The target was the Activator of Hsp90 ATPase homologue 1/2-like C-terminal domain-containing protein from an Actinomycetota bacterium.

Target sequence: MSDHEPDFGPRGDFSTSCEVDAPRERVFAAYTDAAAIPHFWAPEGVEIPPDSVDLEPVAGGAFNMVMKLDDDEYPMTGTFAEVVEPEFVSFHEPGLDIRCVISFDDIGDGRTRVTVLQTNVPEQLRGENAEMGFQSSFRRLAAYLAGEPA

Starting minibinder sequence: MSKQYFTEEELKQLEEYIKAFEAGDYNASPIKGFPTDGFTLSEKKTLYMILKLAYKAQKKLEQ

This is the structural model for those sequences.
């Protein structure tokens, strides 16, 4: 996309955030722990089988899983670009060439602001549907960090 | 709180898009007015997979 032009093309940026009641070290750990990912990564109604997660949270490492809905399976493939504990992780999804940064900001009182920034996102994946999907995953994350059943 | 990724109009567009894509019309547009002309076939297939998952997830949550 051109500098400072409105993003009316097929690709653009998307950003959303949440605040969770956990220190950012714990939130970062959840995003870099293969055992944690199935509890929160996908929105409600979508399962990630634990044995499908291939997570190597280092530059160039794999970030793969299978999202399962009923009898259908949807492989999701990614590669970590940067992993800077406890500040952020970033990865690249090569199927659509989407880049994602997930940042963890300490906002005091043992709380963290989690911010997702995606770039190069097709218009079809950066509207209210994206907002609802990420917020659904954030609700699962908050429950997971609080020790609640998902 | 409702678990809706798509409005009723968007769901209708997605149903038509999924049907067309599965019938081999890889130029079908999932959102009216926002074509995929600049996407490779591989990118269109990845987009289709993600949108179909989101569509089916919403339908399951509405049951």

All structures and outcomes reflect computed predictions of the interface, not laboratory measurements.

The first variant changed binder Phe6 to Glu, Phe34 to Tyr, Glu43 to Asp and Leu53 to Val. The phenylalanines had touched target Asn129, Glu123 and Gln124, Glu43 had paired with target Arg11, and Leu53 had rested against target Val46, Met67, Leu69 and Tyr74. The calculation disfavored the variant. No reliable pose emerged, perhaps because shorter side chains weakened the salt bridge and hydrophobic packing.

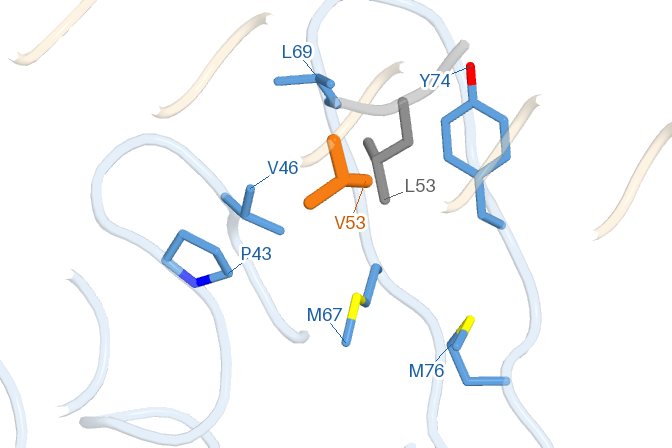
Leu53 to Val near target Val46, Met67 and Leu69 (old side chain gray, new orange, target blue). Only one of the repeated predictions is pictured each time, with dashes for its possible hydrogen bonds; the text follows the consensus of the predictions, so the two can differ.

Mutating Thr46 to Lys and Leu53 to Lys altered binder helix 2 where it met target Gly95 and Leu96 and the Met67 patch. This pair was strongly disfavored. The binder could not be placed confidently, plausibly because burying charges against nonpolar surfaces is costly.

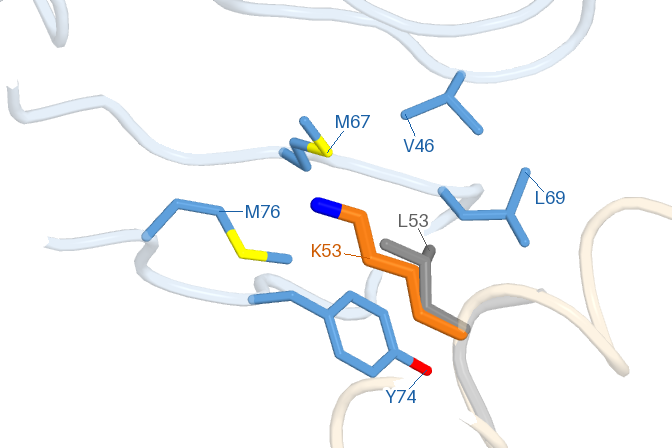
Leu53 to Lys, overlaid on the earlier pose, near target Met67 and Tyr74.

In the binder's loops, Lys3 to Phe and Phe34 to Lys replaced a salt-bridge partner of target Glu44 and a ring beside target Glu123. Favored by the calculation, this variant became the current lead. Phe3 met target Met132, while Lys34 kept the backbone hydrogen bond to target Gln124. Either nonpolar packing or positive charge near target Glu123 may have helped.

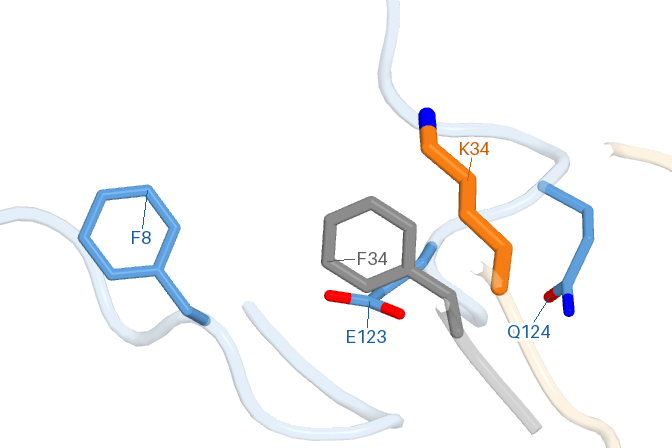
Phe34 to Lys beside target Glu123 and Gln124.

Next came binder Ala28 to Val, at a loop position without steady contacts, and Thr46 to Ile, facing target Tyr74, Gly95 and Leu96. The calculation favored the pair, and both were carried forward. Val28 made no steady contact, and Ile46 kept the same neighbors, possibly suiting their nonpolar character.

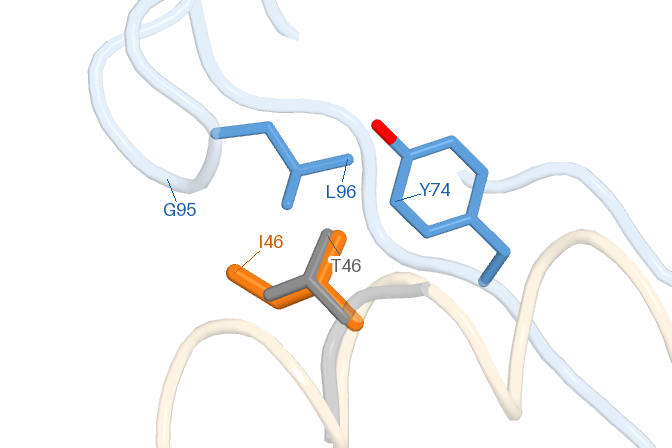
Thr46 to Ile against target Tyr74, Gly95 and Leu96.

Another variant combined binder Phe3 to Asp, Phe6 to His, Leu53 to Trp and Leu61 to Lys, at sites touching target Met132, Asn129, the Met67 patch and Glu44, respectively. It was strongly disfavored. The pose shifted, Asp3 and Lys61 lacked steady contacts, and Trp53 lay against target Pro43 and Met132, perhaps too bulky for leucine's site.

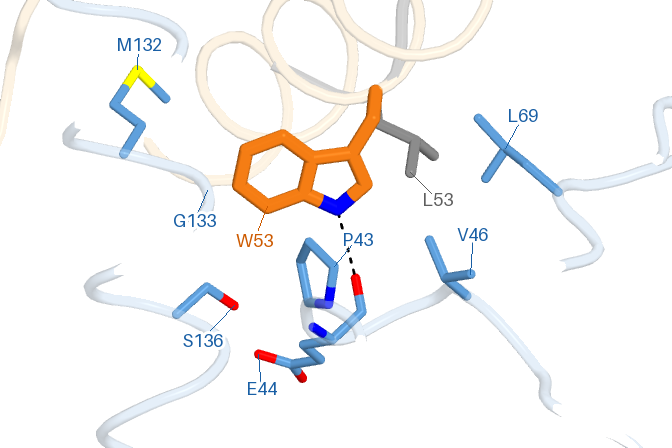
Leu53 to Trp near target Pro43 and Met132, with the old binder overlaid on the new pose.

Binder Phe39 to Ser, Ile46 to Val, Leu47 to Phe and Ala57 to Met changed residues adjoining target Pro122, Leu96, Leu125 and Gly45, respectively. The calculation heavily disfavored this set. In a shifted pose, Ser39 and Phe47 both reached target Phe8. The larger Phe47 and Met57 gained neighbors, but apparently could not offset packing lost elsewhere.

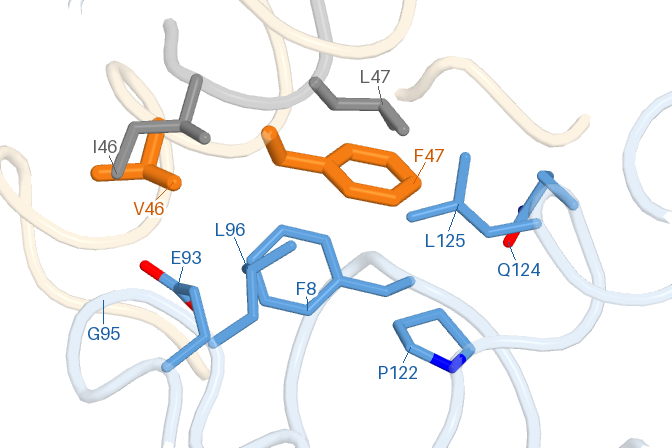
Leu47 to Phe and Ile46 to Val near target Phe8, Leu96 and Leu125.

Binder Lys34 to Ile and Pro35 to Asp, both at backbone hydrogen bonds to target Gln124, accompanied Ile46 to Thr and Met49 to Ala, both beside target Tyr74. The variant was disfavored. Both hydrogen bonds disappeared and Ala49 no longer reached target Pro75; either loss may have mattered.

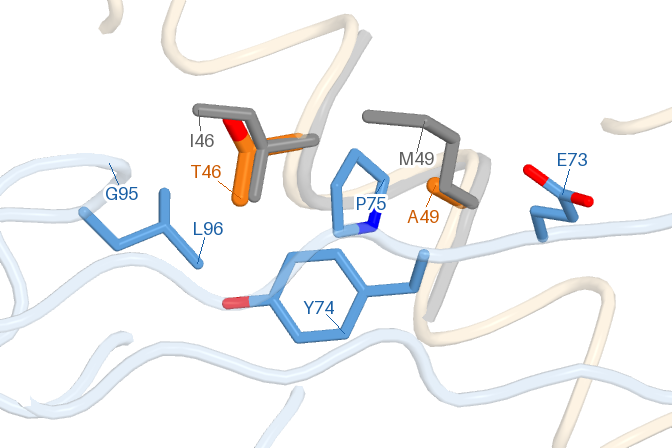
Ile46 to Thr and Met49 to Ala near target Tyr74, Pro75 and Leu96.

Phe39 to Val and Leu47 to Ala shortened binder side chains that had covered target Arg11, Pro122, Gln124 and Leu125. The calculation disfavored the pair. Both new residues met target Phe8 instead, and Val39 formed a backbone hydrogen bond with target Asp7, probably a poor exchange for the original packing.

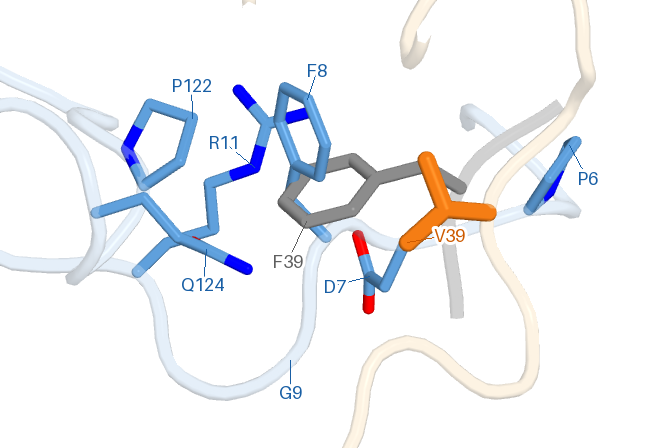
Phe39 to Val among target Asp7, Phe8, Arg11 and Pro122.

Binder Ser29 to Pro, Lys44 to Arg and Ala54 to Asn, all at positions without steady contacts, were combined with Ile46 to Thr, beside target Tyr74, Gly95 and Leu96. This variant was favored and became the current lead. Thr46 retained target Gly95 and Leu96, Asn54 grazed target Pro43, and the other two remained unengaged. The pose shifted, with binder Met1 now against target Trp41, Pro43 and Met67, and binder Phe3 against target Trp41 and Phe134. This seating of the N-terminus may explain the gain, although the mutated residues' contacts did not reveal its cause.

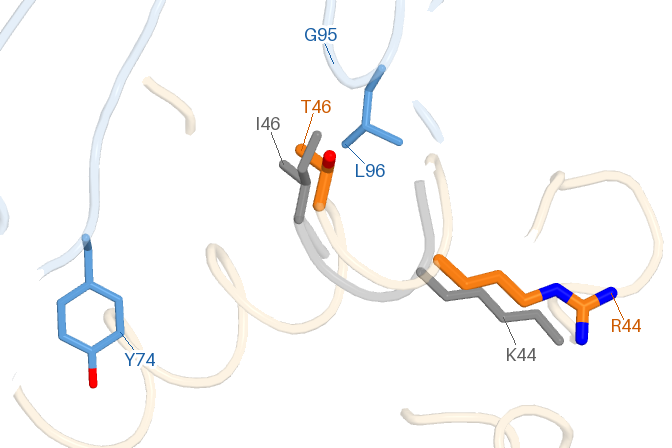
Ile46 to Thr and Lys44 to Arg, with target Tyr74, Gly95 and Leu96.

The following variant carried binder Phe3 to Trp, Glu43 to Gln, Met49 to Ser and Ala57 to Ser. These positions had, respectively, adjoined target Trp41, paired with target Arg11, covered target Tyr74 through Met76 and grazed target Val46. The calculation disfavored it. Trp3 stayed in place, but Gln43 lacked the salt bridge and Ser49 only brushed target Tyr74, making these the likelier liabilities.

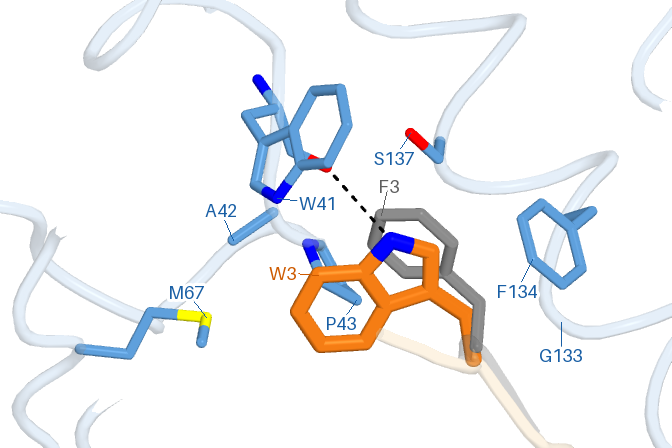
Phe3 to Trp against target Trp41, Pro43 and Phe134.

Binder Met1 to Arg and Phe3 to Asn replaced two residues lying against target Trp41 and Pro43. Relative to the current lead, the result was disfavored. Arg1 had no steady partner and Asn3 scarcely reached target Met132, suggesting that this hydrophobic site could not hold polar replacements.

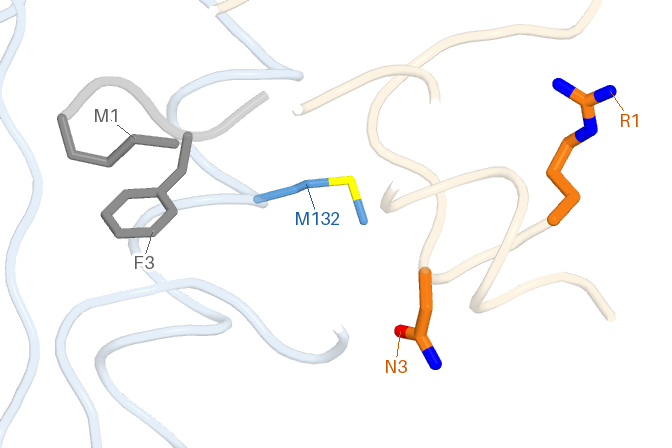
Phe3 to Asn and Met1 to Arg, with target Met132 and the old binder overlaid on the new pose.

Binder Phe3 to Leu, Tyr5 to Leu, Asn54 to Asp and Leu61 to Gln altered positions near target Trp41, Asn129, Pro43 and Glu44, respectively. The calculation strongly disfavored the combination. Leu3 and Met1 left the target's Trp41 site, and Leu5 lacked the backbone hydrogen bonds to target Asn129. Hydrophobicity alone may therefore be insufficient at position 3.

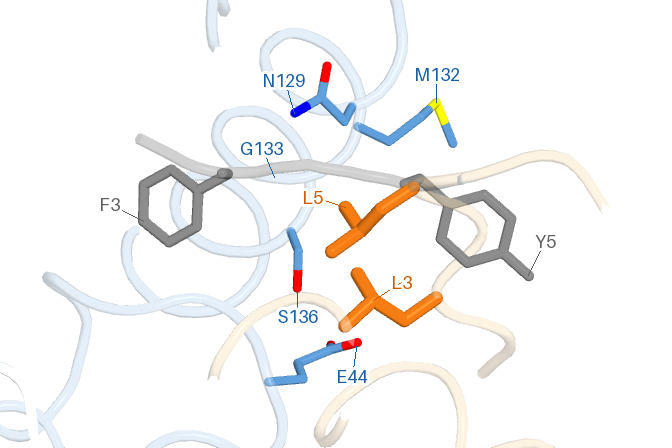
Phe3 to Leu and Tyr5 to Leu near target Asn129 and Met132, with the old binder overlaid on the new pose.

On binder helix 2, Met49 to Val and Asn54 to Phe changed residues that had covered target Tyr74 through Met76 and brushed target Pro43. They were disfavored by a wide margin. Val49 kept only target Tyr74, while Phe54 settled on target Pro43, possibly displacing binder Met1, which lost its contacts there.

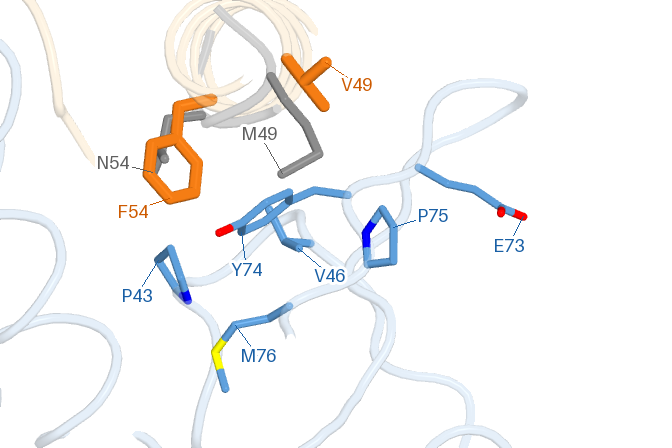
Met49 to Val and Asn54 to Phe near target Tyr74 and Pro43.

A further variant made binder Gln4 to Phe, Gln13 to Glu, Arg44 to Lys and Met49 to Gln. Only Gln4, hydrogen-bonded to the backbone of target Leu125, and Met49, on target Tyr74 through Met76, had steady contacts. The calculation strongly disfavored it. Phe4 still packed but lost the hydrogen bond, and Gln49 merely grazed target Tyr74; both losses probably contributed.

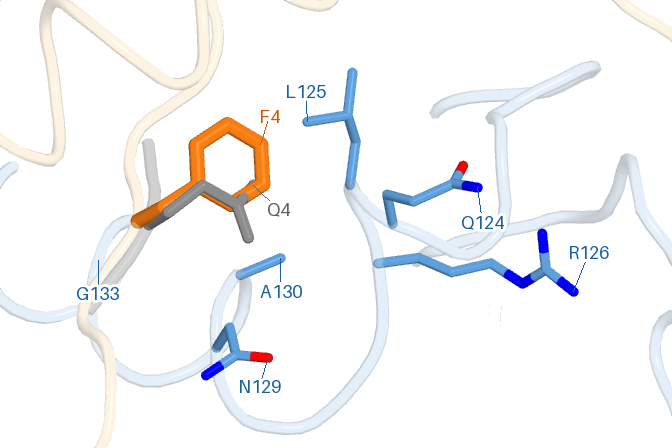
Gln4 to Phe beside target Leu125 and Ala130.

Binder Leu47 to Tyr and Lys52 to Pro affected contacts with target Leu96, Gln124 and Leu125, and with target Tyr74, respectively. This variant was heavily disfavored. No dependable pose was found; proline may have disrupted helix 2, or tyrosine may have crowded leucine's site.

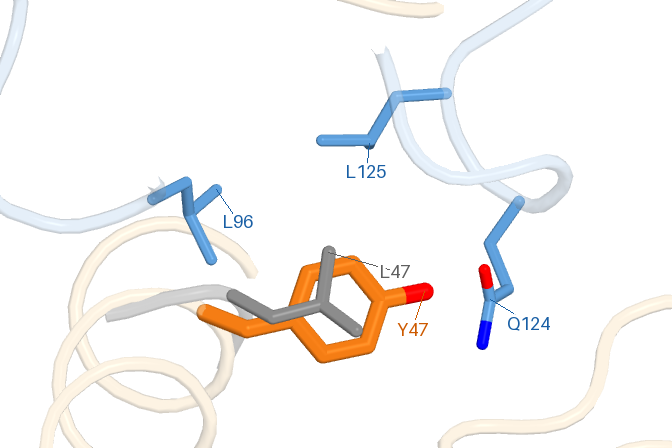
Leu47 to Tyr with target Leu96, Gln124 and Leu125.

Binder Phe3 to Glu, beside target Trp41 and Phe134, was paired with Leu47 to Phe, beside target Leu96 and Leu125. The calculation strongly disfavored the pair. The binder's placement became uncertain, consistent with charge entering a hydrophobic site or excess bulk at position 47.

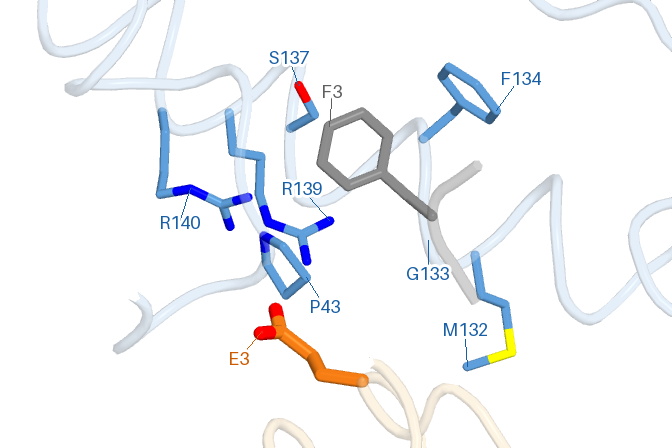
Phe3 to Glu, overlaid on the earlier pose, near target Pro43 and Phe134.

Binder Met1 to His and Phe3 to Met, both at target Trp41, joined Glu10 to Leu and Ala57 to Leu. Glu10 had hydrogen-bonded to target Asn129, and Ala57 had grazed target Pro43 and Val46. The variant was disfavored. In a shifted pose Leu57 packed more fully, but His1 and Leu10 disengaged and Met3 only skimmed the target, suggesting that N-terminal anchoring mattered more.

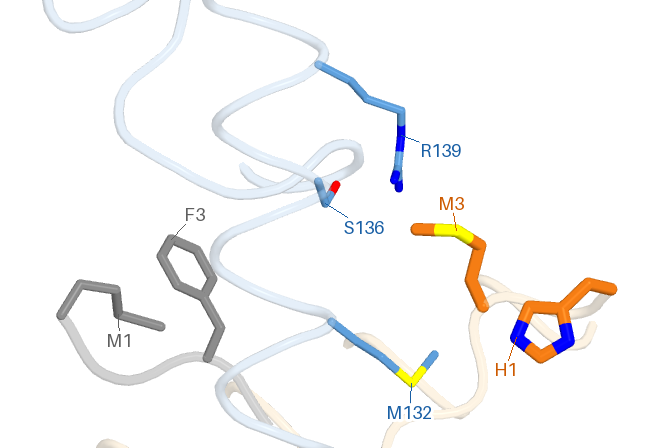
Phe3 to Met and Met1 to His, with target Met132 and Arg139 and the old binder overlaid on the new pose.

The best design, strongly favored over the start by the calculation, carried Lys3 to Phe, Ala28 to Val, Ser29 to Pro, Phe34 to Lys, Lys44 to Arg and Ala54 to Asn. Its interface was predicted with confidence.

Final sequence: MSFQYFTEEELKQLEEYIKAFEAGDYNVPPIKGKPTDGFTLSERKTLYMILKLNYKAQKKLEQ

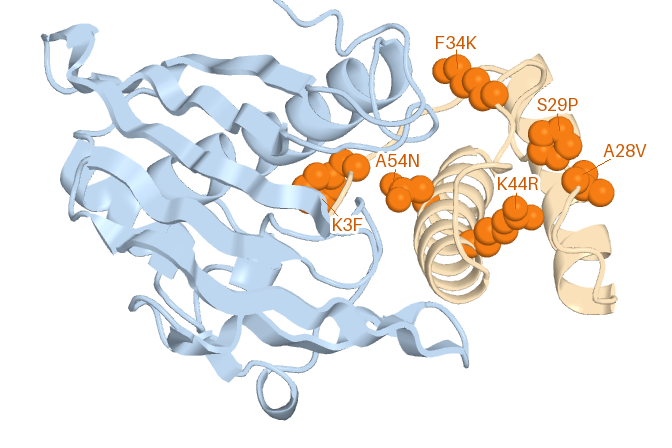
The final complex, with the target pale blue, the binder pale orange and side chains differing from the start as orange spheres.

Because mutations came in groups, individual preferences remained inferences. The predictions favored a binder with Met1 and an aromatic Phe3 against target Trp41 and Pro43, supported by hydrogen bonds from binder Gln4 and the Tyr5 backbone to target Leu125 and Asn129. Along binder helix 2, they favored Glu43 opposite target Arg11, threonine or isoleucine at 46, Leu47 on target Leu125, a long nonpolar Met49 across target Tyr74 through Met76, and Leu53 in the target's Met67 patch. Binder Phe39 on target Pro122, and backbone hydrogen bonds from binder Lys34 and Pro35 to target Gln124, completed the arrangement. The predictions argued against charged or shortened hydrophobic anchors, aromatic rings at binder positions 47, 53 and 54, and proline within helix 2.